# Reading a minibinder's interface with a type-4 uracil-DNA glycosylase

An arginine on one of the target's helices stands out at this site: the starting binder meets it with both an acidic side chain and a cluster of hydrophobic ones. The target is a type-4 uracil-DNA glycosylase from Actinomycetota, and the binder is a helical miniprotein of 63 residues. Every structure and binding outcome here comes from computation rather than experiment.

Target sequence: MDERQASWEDLRRQATERLGPNAVFGEGPIGATVAIVGEAPGEQEDRAGKPFVGRAGKLLNELLEEAGIDRSEVYVTNTVKVRPTAEKDGRTKNRPPRVGEVREGVEILLPELRAVGPAVLVLLGNTPSKALIDKSFAMKKDRGVVRESILGLPAIATYHPAYLLRLQGTPGYDEARGESIGDLSAARDAAKG

Starting binder: SLEEFFENLDEEDVELFKYYMKQGMTGREIVKKMYEKDGDSDKVEDKLDQFDFFVGEDEASLF

Folding the sequences together gives this model.
């Protein structure tokens, strides 16, 4: 445990040196049996220096609780560590991460996850799922199915909570939300056995 | 074009956009509706800029 903690601390320091002071590294216990991987920090995550603290993060907390998972017991991180932004007319604007940024993020993410040592990965949305399972990943087909990740760990993909936020108020929301809870429950169960 | 805008969205978000189109919403109304709950202060504006770039305001007001 102390060796993994030391490795994790060293990786966090290296990430900041490589990516800059705004890098948002993962959070949670080293040795957590479940690790959750999202896409990238948003505005609130960038400001706080912590993953999943905005509206999507608050919904994730609700889904975890309903799946019987204590967020304080899981490791939470993102594929891309730096909020993707661009300058336009003197203003900072959000943008999707570029392919190179995803690739660079994965170079940091893989040793991060090895240092944490989880038994199962939960992949939130298309970005982490394509990066850690394979490029042909399709949410409609592959969501909820236990797959082997490129780390050799079982992984379960589910909707990114930001998509669920966009879906609120539509007839499909309750079903999609329930599917996410089921996927999280399946990950908890896979981590036990 | 609308098709070009859709190429920049995940499949599930295209489905949601089309759902709102069937409700009679304009493209700009849909973008505002879909992204207003994100919480990031610039998200709606960023997506509107992206929508306007591919579709243009004249085309956007036709549906």
């Amino acid at each position: 445990m102390d060796e993994r903690q030391a490795s994790w601390e060293d990786l966090r320091r290296q990430a900041t040196e490589r990516l800059g002071p705004n890098a948002v590294f993962g959070e949670g216990p080293i040795g957590a049996t479940v690790a959750i991987v999202g896409e990238a920090p948003g505005e609130q995550e960038d400001r706080a220096g912590k993953p999943f603290v905005g509206r999507a993060g608050k919904l994730l907390n609700e889904l975890l609780e309903e799946a019987g998972i204590d967020r304080s017991e899981v490791y939470v991180t993102n594929t891309v560590k730096v909020r993707p932004t661009a300058e336009k007319d003197g203003r900072t604007k959000n943008r999707p991460p570029r392919v190179g940024e995803v690739r660079e993020g994965v170079e940091i993410l893989l040793p991060e996850l090895r240092a944490v040592g989880p038994a199962v990965l939960v992949l939130l949305g298309n970005t982490p799922s394509k990066a850690l399972i394979d490029k042909s990943f399709a949410m409609k087909k592959d969501r909820g199915v236990v797959r082997e990740s490129i780390l050799g760990l079982p992984a379960i993909a589910t909707y990114h909570p930001a998509y669920l936020l966009r879906l609120q108020g539509t007839p499909g929301y309750d079903e999609a939300r329930g599917e996410s809870i089921g996927d999280l429950s399946a990950a908890r169960d896979a981590a036990k056995g | 074009s609308l098709e070009e805008f859709f190429e920049n969205l995940d499949e599930e978000d295209v489905e949601l956009f089309k759902y709102y189109m069937k409700q009679g919403m304009t493209g700009r109304e849909i973008v505002k509706k879909m992204y207003e709950k994100d919480g990031d202060s610039d998200k709606v504006e960023d997506k509107l800029d992206q929508f306007d770039f591919f579709v243009g305001e004249d085309e956007a007001s036709l549906f």

Each mutant is made from the best design so far and compared with it. All mutations are in the binder.

## The target's N94 strand and R166 helix

What does D46L, in the binder's fourth helix, do to the starting design?

Result: The modelled interaction gets far weaker. D46 rests against target K93 and N94 and hydrogen-bonds to the N94 backbone, whereas the mutant cannot be placed reliably. Leucine's side chain cannot hydrogen-bond and probably suits this polar strand poorly.

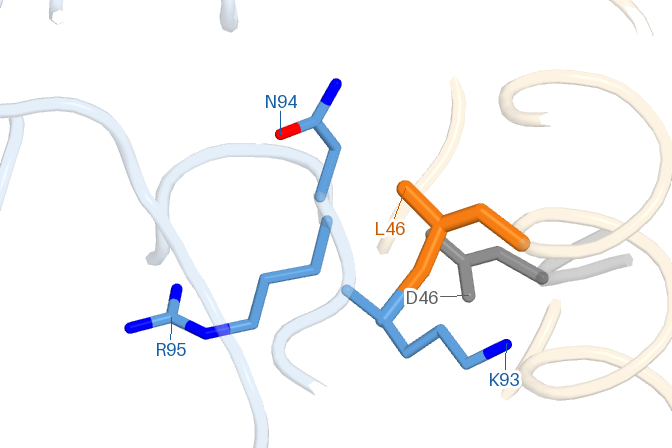
D46L beside target K93, N94 and R95, with the old side chain gray, the new one orange and target residues blue. The close-ups each come from a single predicted structure, whose polar contacts are dashed; the text counts only contacts that most of the models share.

How do M34I and D38E, both in the third helix, fare together?

Result: The modelled interaction becomes much stronger, and both mutations carry forward. I34 lies against target R166, as methionine does. D38 only grazes the target, but the longer E38 packs against target A162 and R166 and forms a salt bridge with the latter. That reach may explain the gain, though neither mutation is tested alone. Elsewhere, binder Y20, E36 and K37 gain contacts with target T170, R55 and L165, respectively, while binder D46 loses its K93 contact and its hydrogen bond.

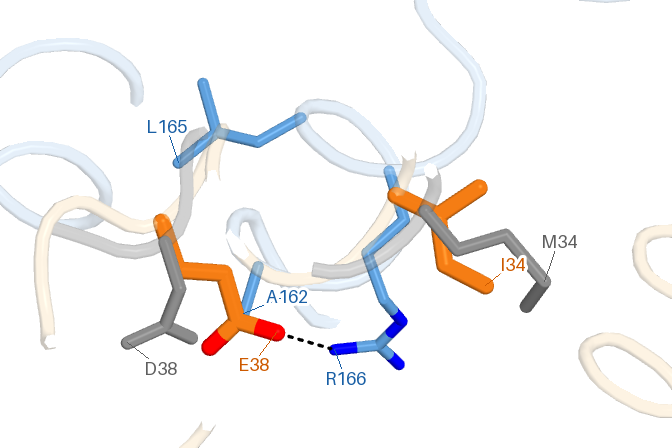
D38E and M34I with target A162, L165 and R166.

## Around target E43 and R55

What follows from Y19M in the second helix and D40Y in the loop after the third?

Result: A far weaker modelled interaction, with no dependable pose. In the best design so far, Y19 packs against target T170 and P171, while D40 hydrogen-bonds to target N94 and the backbone of target E43. Losing the aromatic ring, crowding the loop or both could be responsible.

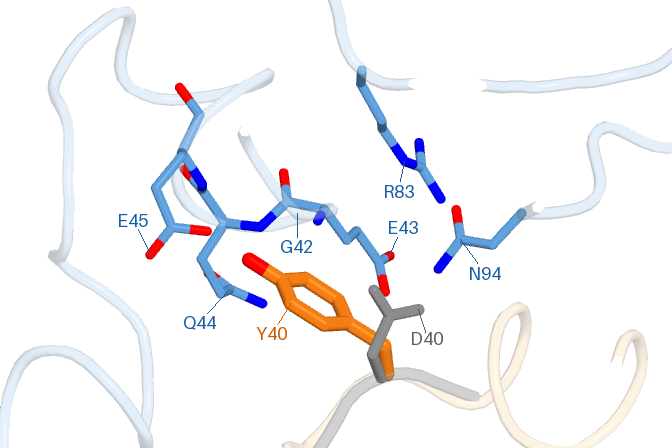
D40Y laid onto the earlier design's pose, near target E43, R83 and N94.

Suppose the mutations are D40E and D46Q. What happens?

Result: The modelled interaction weakens sharply. Both aspartates touch target N94, and their replacements leave the binder without a convincing placement. Each new side chain is polar but a carbon longer, which suggests that length matters at one or both positions.

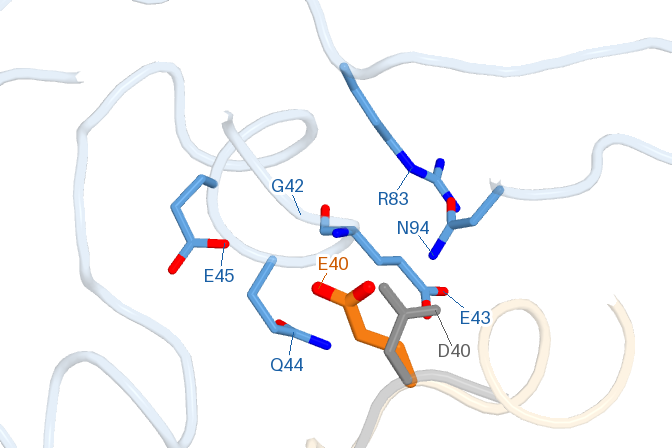
D40E superimposed on the earlier design's pose, beside target E43, R83 and N94.

What about D10Q, in the loop before the second helix, with D42W in the fourth?

Result: This pair makes the modelled interaction much weaker, and its pose is uncertain. Binder D10 hydrogen-bonds to target N126, and binder D42 forms a salt bridge with target R83 despite lying near the acidic target E43. Tryptophan may be too bulky for that polar spot, but D10Q could also contribute.

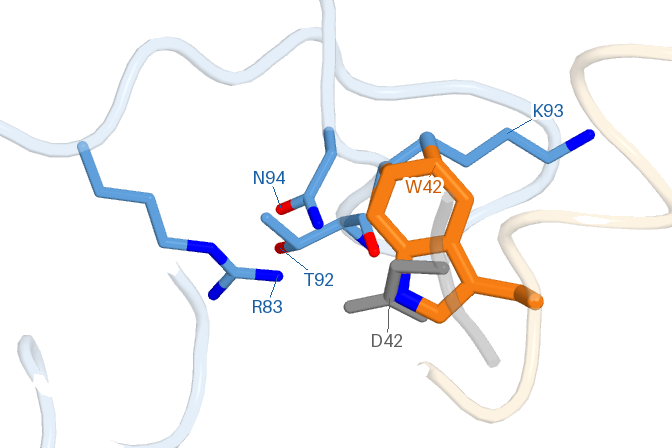
D42W with target R83, T92, K93 and N94.

How does the design respond to I34L plus G39E, in the loop after the third helix?

Result: The modelled interaction is far weaker. L34 still touches target R166, and E39 makes a salt bridge with target R55, which glycine hardly reaches. However, the backbone of binder E36 loses its hydrogen bond to R55, and binder E38 stops packing against R166. Glycine may allow a loop shape that glutamate disfavors, or leucine may shift its neighbors.

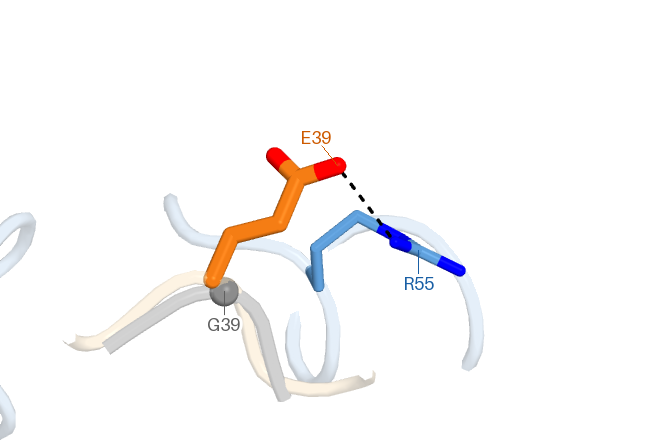
G39E next to target R55.

What is the effect of E12R, in the second helix, together with D40Q?

Result: The modelled interaction gets much weaker, and no trustworthy pose emerges. Binder E12 hydrogen-bonds to target N126 and lies against target M139 and Y163. Arginine reverses its charge near target K140, while glutamine lengthens and neutralizes binder position 40. Either change might disturb the fit.

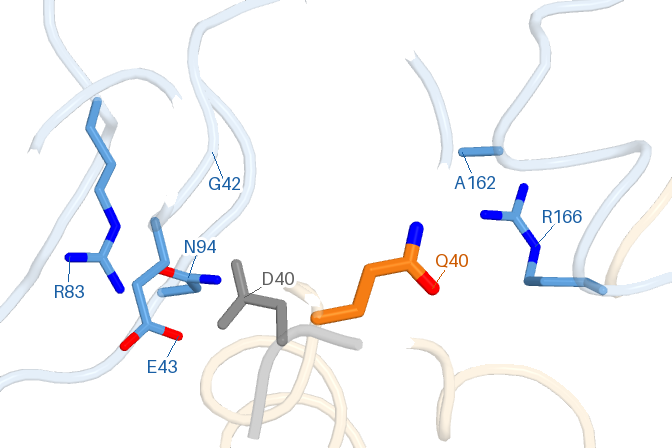
D40Q laid onto the earlier design's pose, with target E43, R83, N94 and R166.

Where do E15A in the second helix and S41L in the fourth leave the design?

Result: With a weaker modelled interaction. Binder E15 forms a salt bridge with target K140, binder S41 just brushes target E43, and neither replacement keeps a consistent contact. The missing charge pair is the likelier cause, although the mutations are not separated.

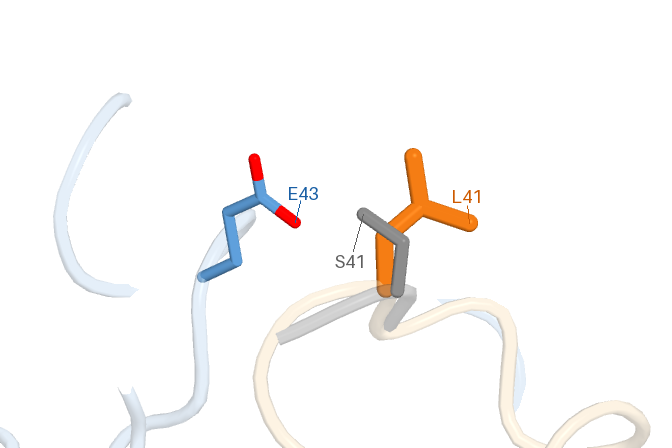
S41L near target E43.

What happens with E38S and D40N?

Result: The modelled interaction weakens greatly, leaving the binder's position unresolved. Serine lacks the reach and charge that E38 brings to target R166. Asparagine keeps the size of D40 but alters its hydrogen bonding near target E43 and N94, so both mutations are plausible causes.

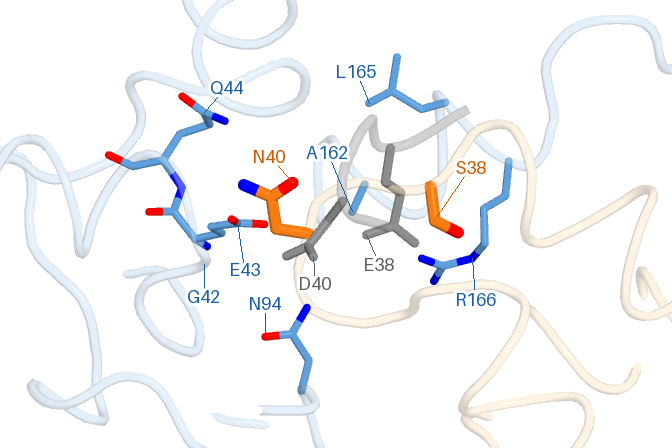
D40N and E38S with target E43, N94, A162 and R166.

## The target's Y163 patch and the flanks of the site

How does E12M combined with D42S compare?

Result: The modelled interaction gets stronger, making this the best design so far. M12 gives up the hydrogen bond to target N126 but spreads across target M139, K140, Y159 and Y163, a largely hydrophobic patch that should suit a flexible, nonpolar chain. S42 trades the salt bridge for hydrogen bonds to target R83 and N94, touches target K93 and removes a negative charge near target E43. Binder E45 and D49 also gain packing against target K93 and K88, respectively. Either mutation, or both, may drive the gain.

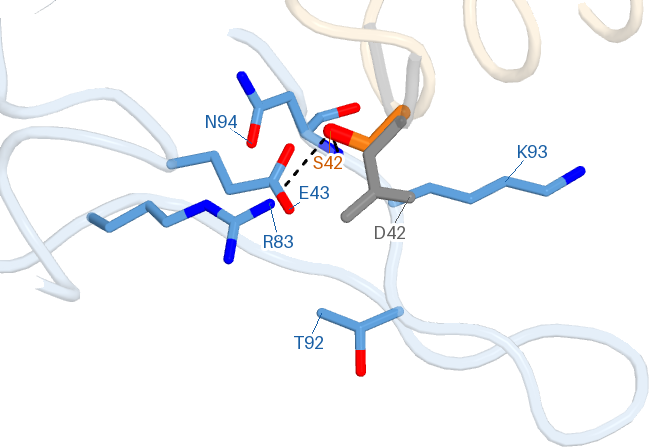
D42S among target E43, R83, K93 and N94.

What do M12E and D46S do to that design?

Result: They make the modelled interaction far weaker, with no reliable pose. Methionine leaves the target's Y163 patch, and binder position 46 shortens beside target N94. Earlier designs dock with E12, which casts suspicion on D46S, but those designs also have D42.

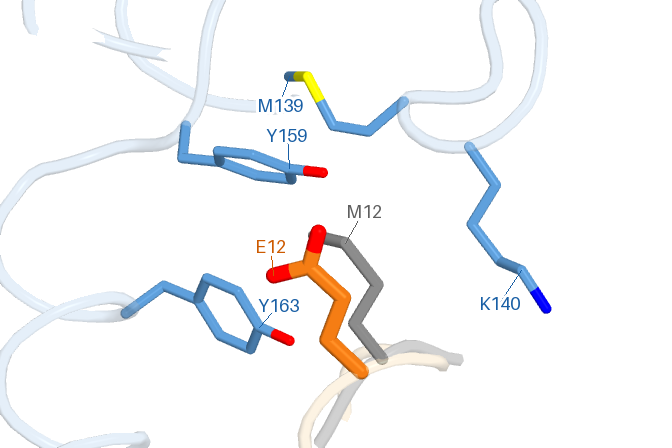
M12E overlaid on the earlier design's pose, with target M139, K140, Y159 and Y163.

What comes of Y20K, in the second helix, paired with I34A?

Result: A much weaker modelled interaction and a doubtful placement. Binder Y20 leans on target T170, and binder I34 on target R166. Swapping a ring for a charged chain and trimming isoleucine to a methyl group probably removes useful packing at one or both sites.

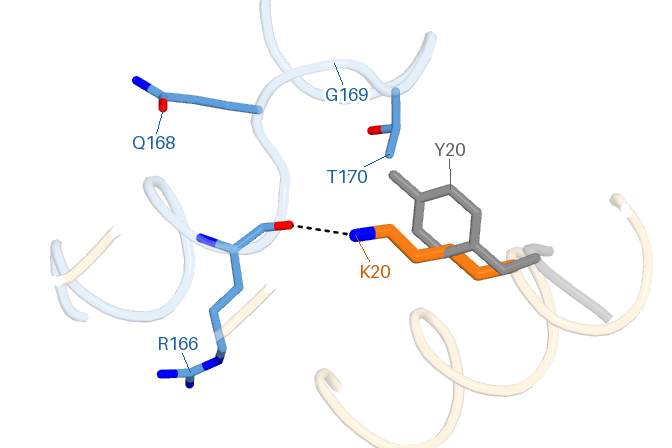
Y20K near target R166, Q168 and T170.

How does F53K, in the fourth helix, fare on its own?

Result: The modelled interaction strengthens, and the mutation is kept. Neither side chain holds a lasting contact with the target, and binder S42 loses a hydrogen bond to the side chain of target N94. The contacts do not explain this gain.

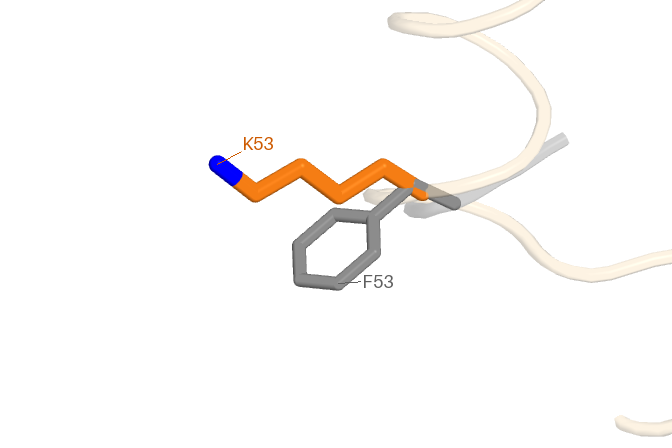
F53K, with no target residue close enough to be drawn.

What does M12F change?

Result: The modelled interaction turns far weaker. F12 touches target M139, K140, Y159 and Y163 just as methionine does, but binder I34 loses contact with target R166. The rigid ring may shift the binder where methionine can bend to fit.

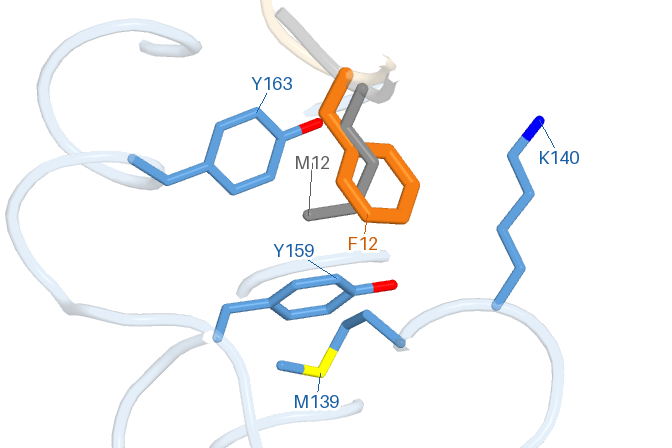
M12F against target M139, K140, Y159 and Y163.

How does the design respond to D46N?

Result: The modelled interaction is essentially unchanged, and D46 stays. Both side chains lie against target N94 and R95, although binder E11 stops packing against target K140 in the mutant. Since the leucine, glutamine and serine mutants all fare poorly, the latter two alongside other mutations, an aspartate-like shape and polarity seem to matter more here than charge.

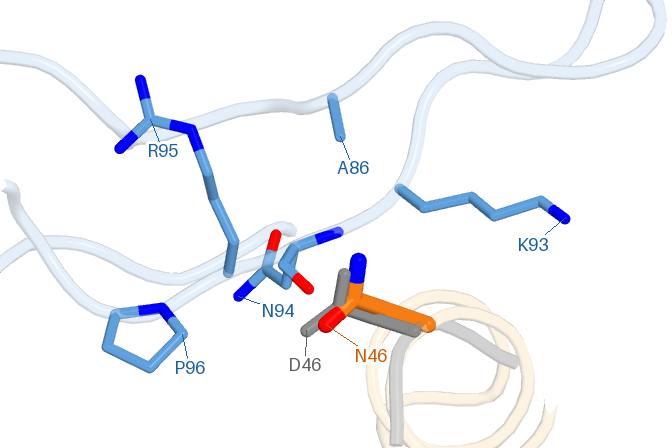
D46N with target K93, N94, R95 and P96.

## What this target wants from a binder

The best design overall carries E12M, M34I, D38E, D42S and F53K. Its modelled interaction is far stronger than the starting design's, and its interface is predicted with confidence.

Final binder: SLEEFFENLDEMDVELFKYYMKQGMTGREIVKKIYEKEGDSSKVEDKLDQFDKFVGEDEASLF

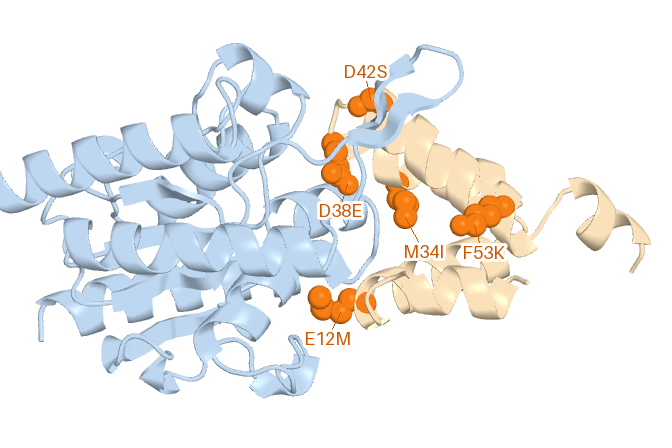
The whole final complex, with the target pale blue, the binder pale orange and side chains that differ from the start as orange spheres.

The predictions favor surrounding target R166 with acidic side chains at binder positions 13 and 38 and hydrophobic ones at 16, 34 and 35. Nearby, binder Y19 and Y20 cover the target's T170 loop, and binder K37 hydrogen-bonds to target R55 and Q168. Flexible methionine at binder position 12 suits the target's Y163 patch, flanked by binder D10 at target N126 and binder E11 and E15 at target K140. Several of these roles rest on modelled contacts alone.

Along the target's strands, the predictions favor short polar side chains near N94: aspartate at binder position 40, serine at 42, and aspartate or asparagine at 46. Binder E45 and D49 complement the basic target residues K88, R91 and K93.

The clearest things to avoid are phenylalanine at 12 and leucine at 46, each tested alone. The predictions also discourage replacing binder D40, G39 or E15, or trimming I34 or E38, though that evidence comes from paired mutations.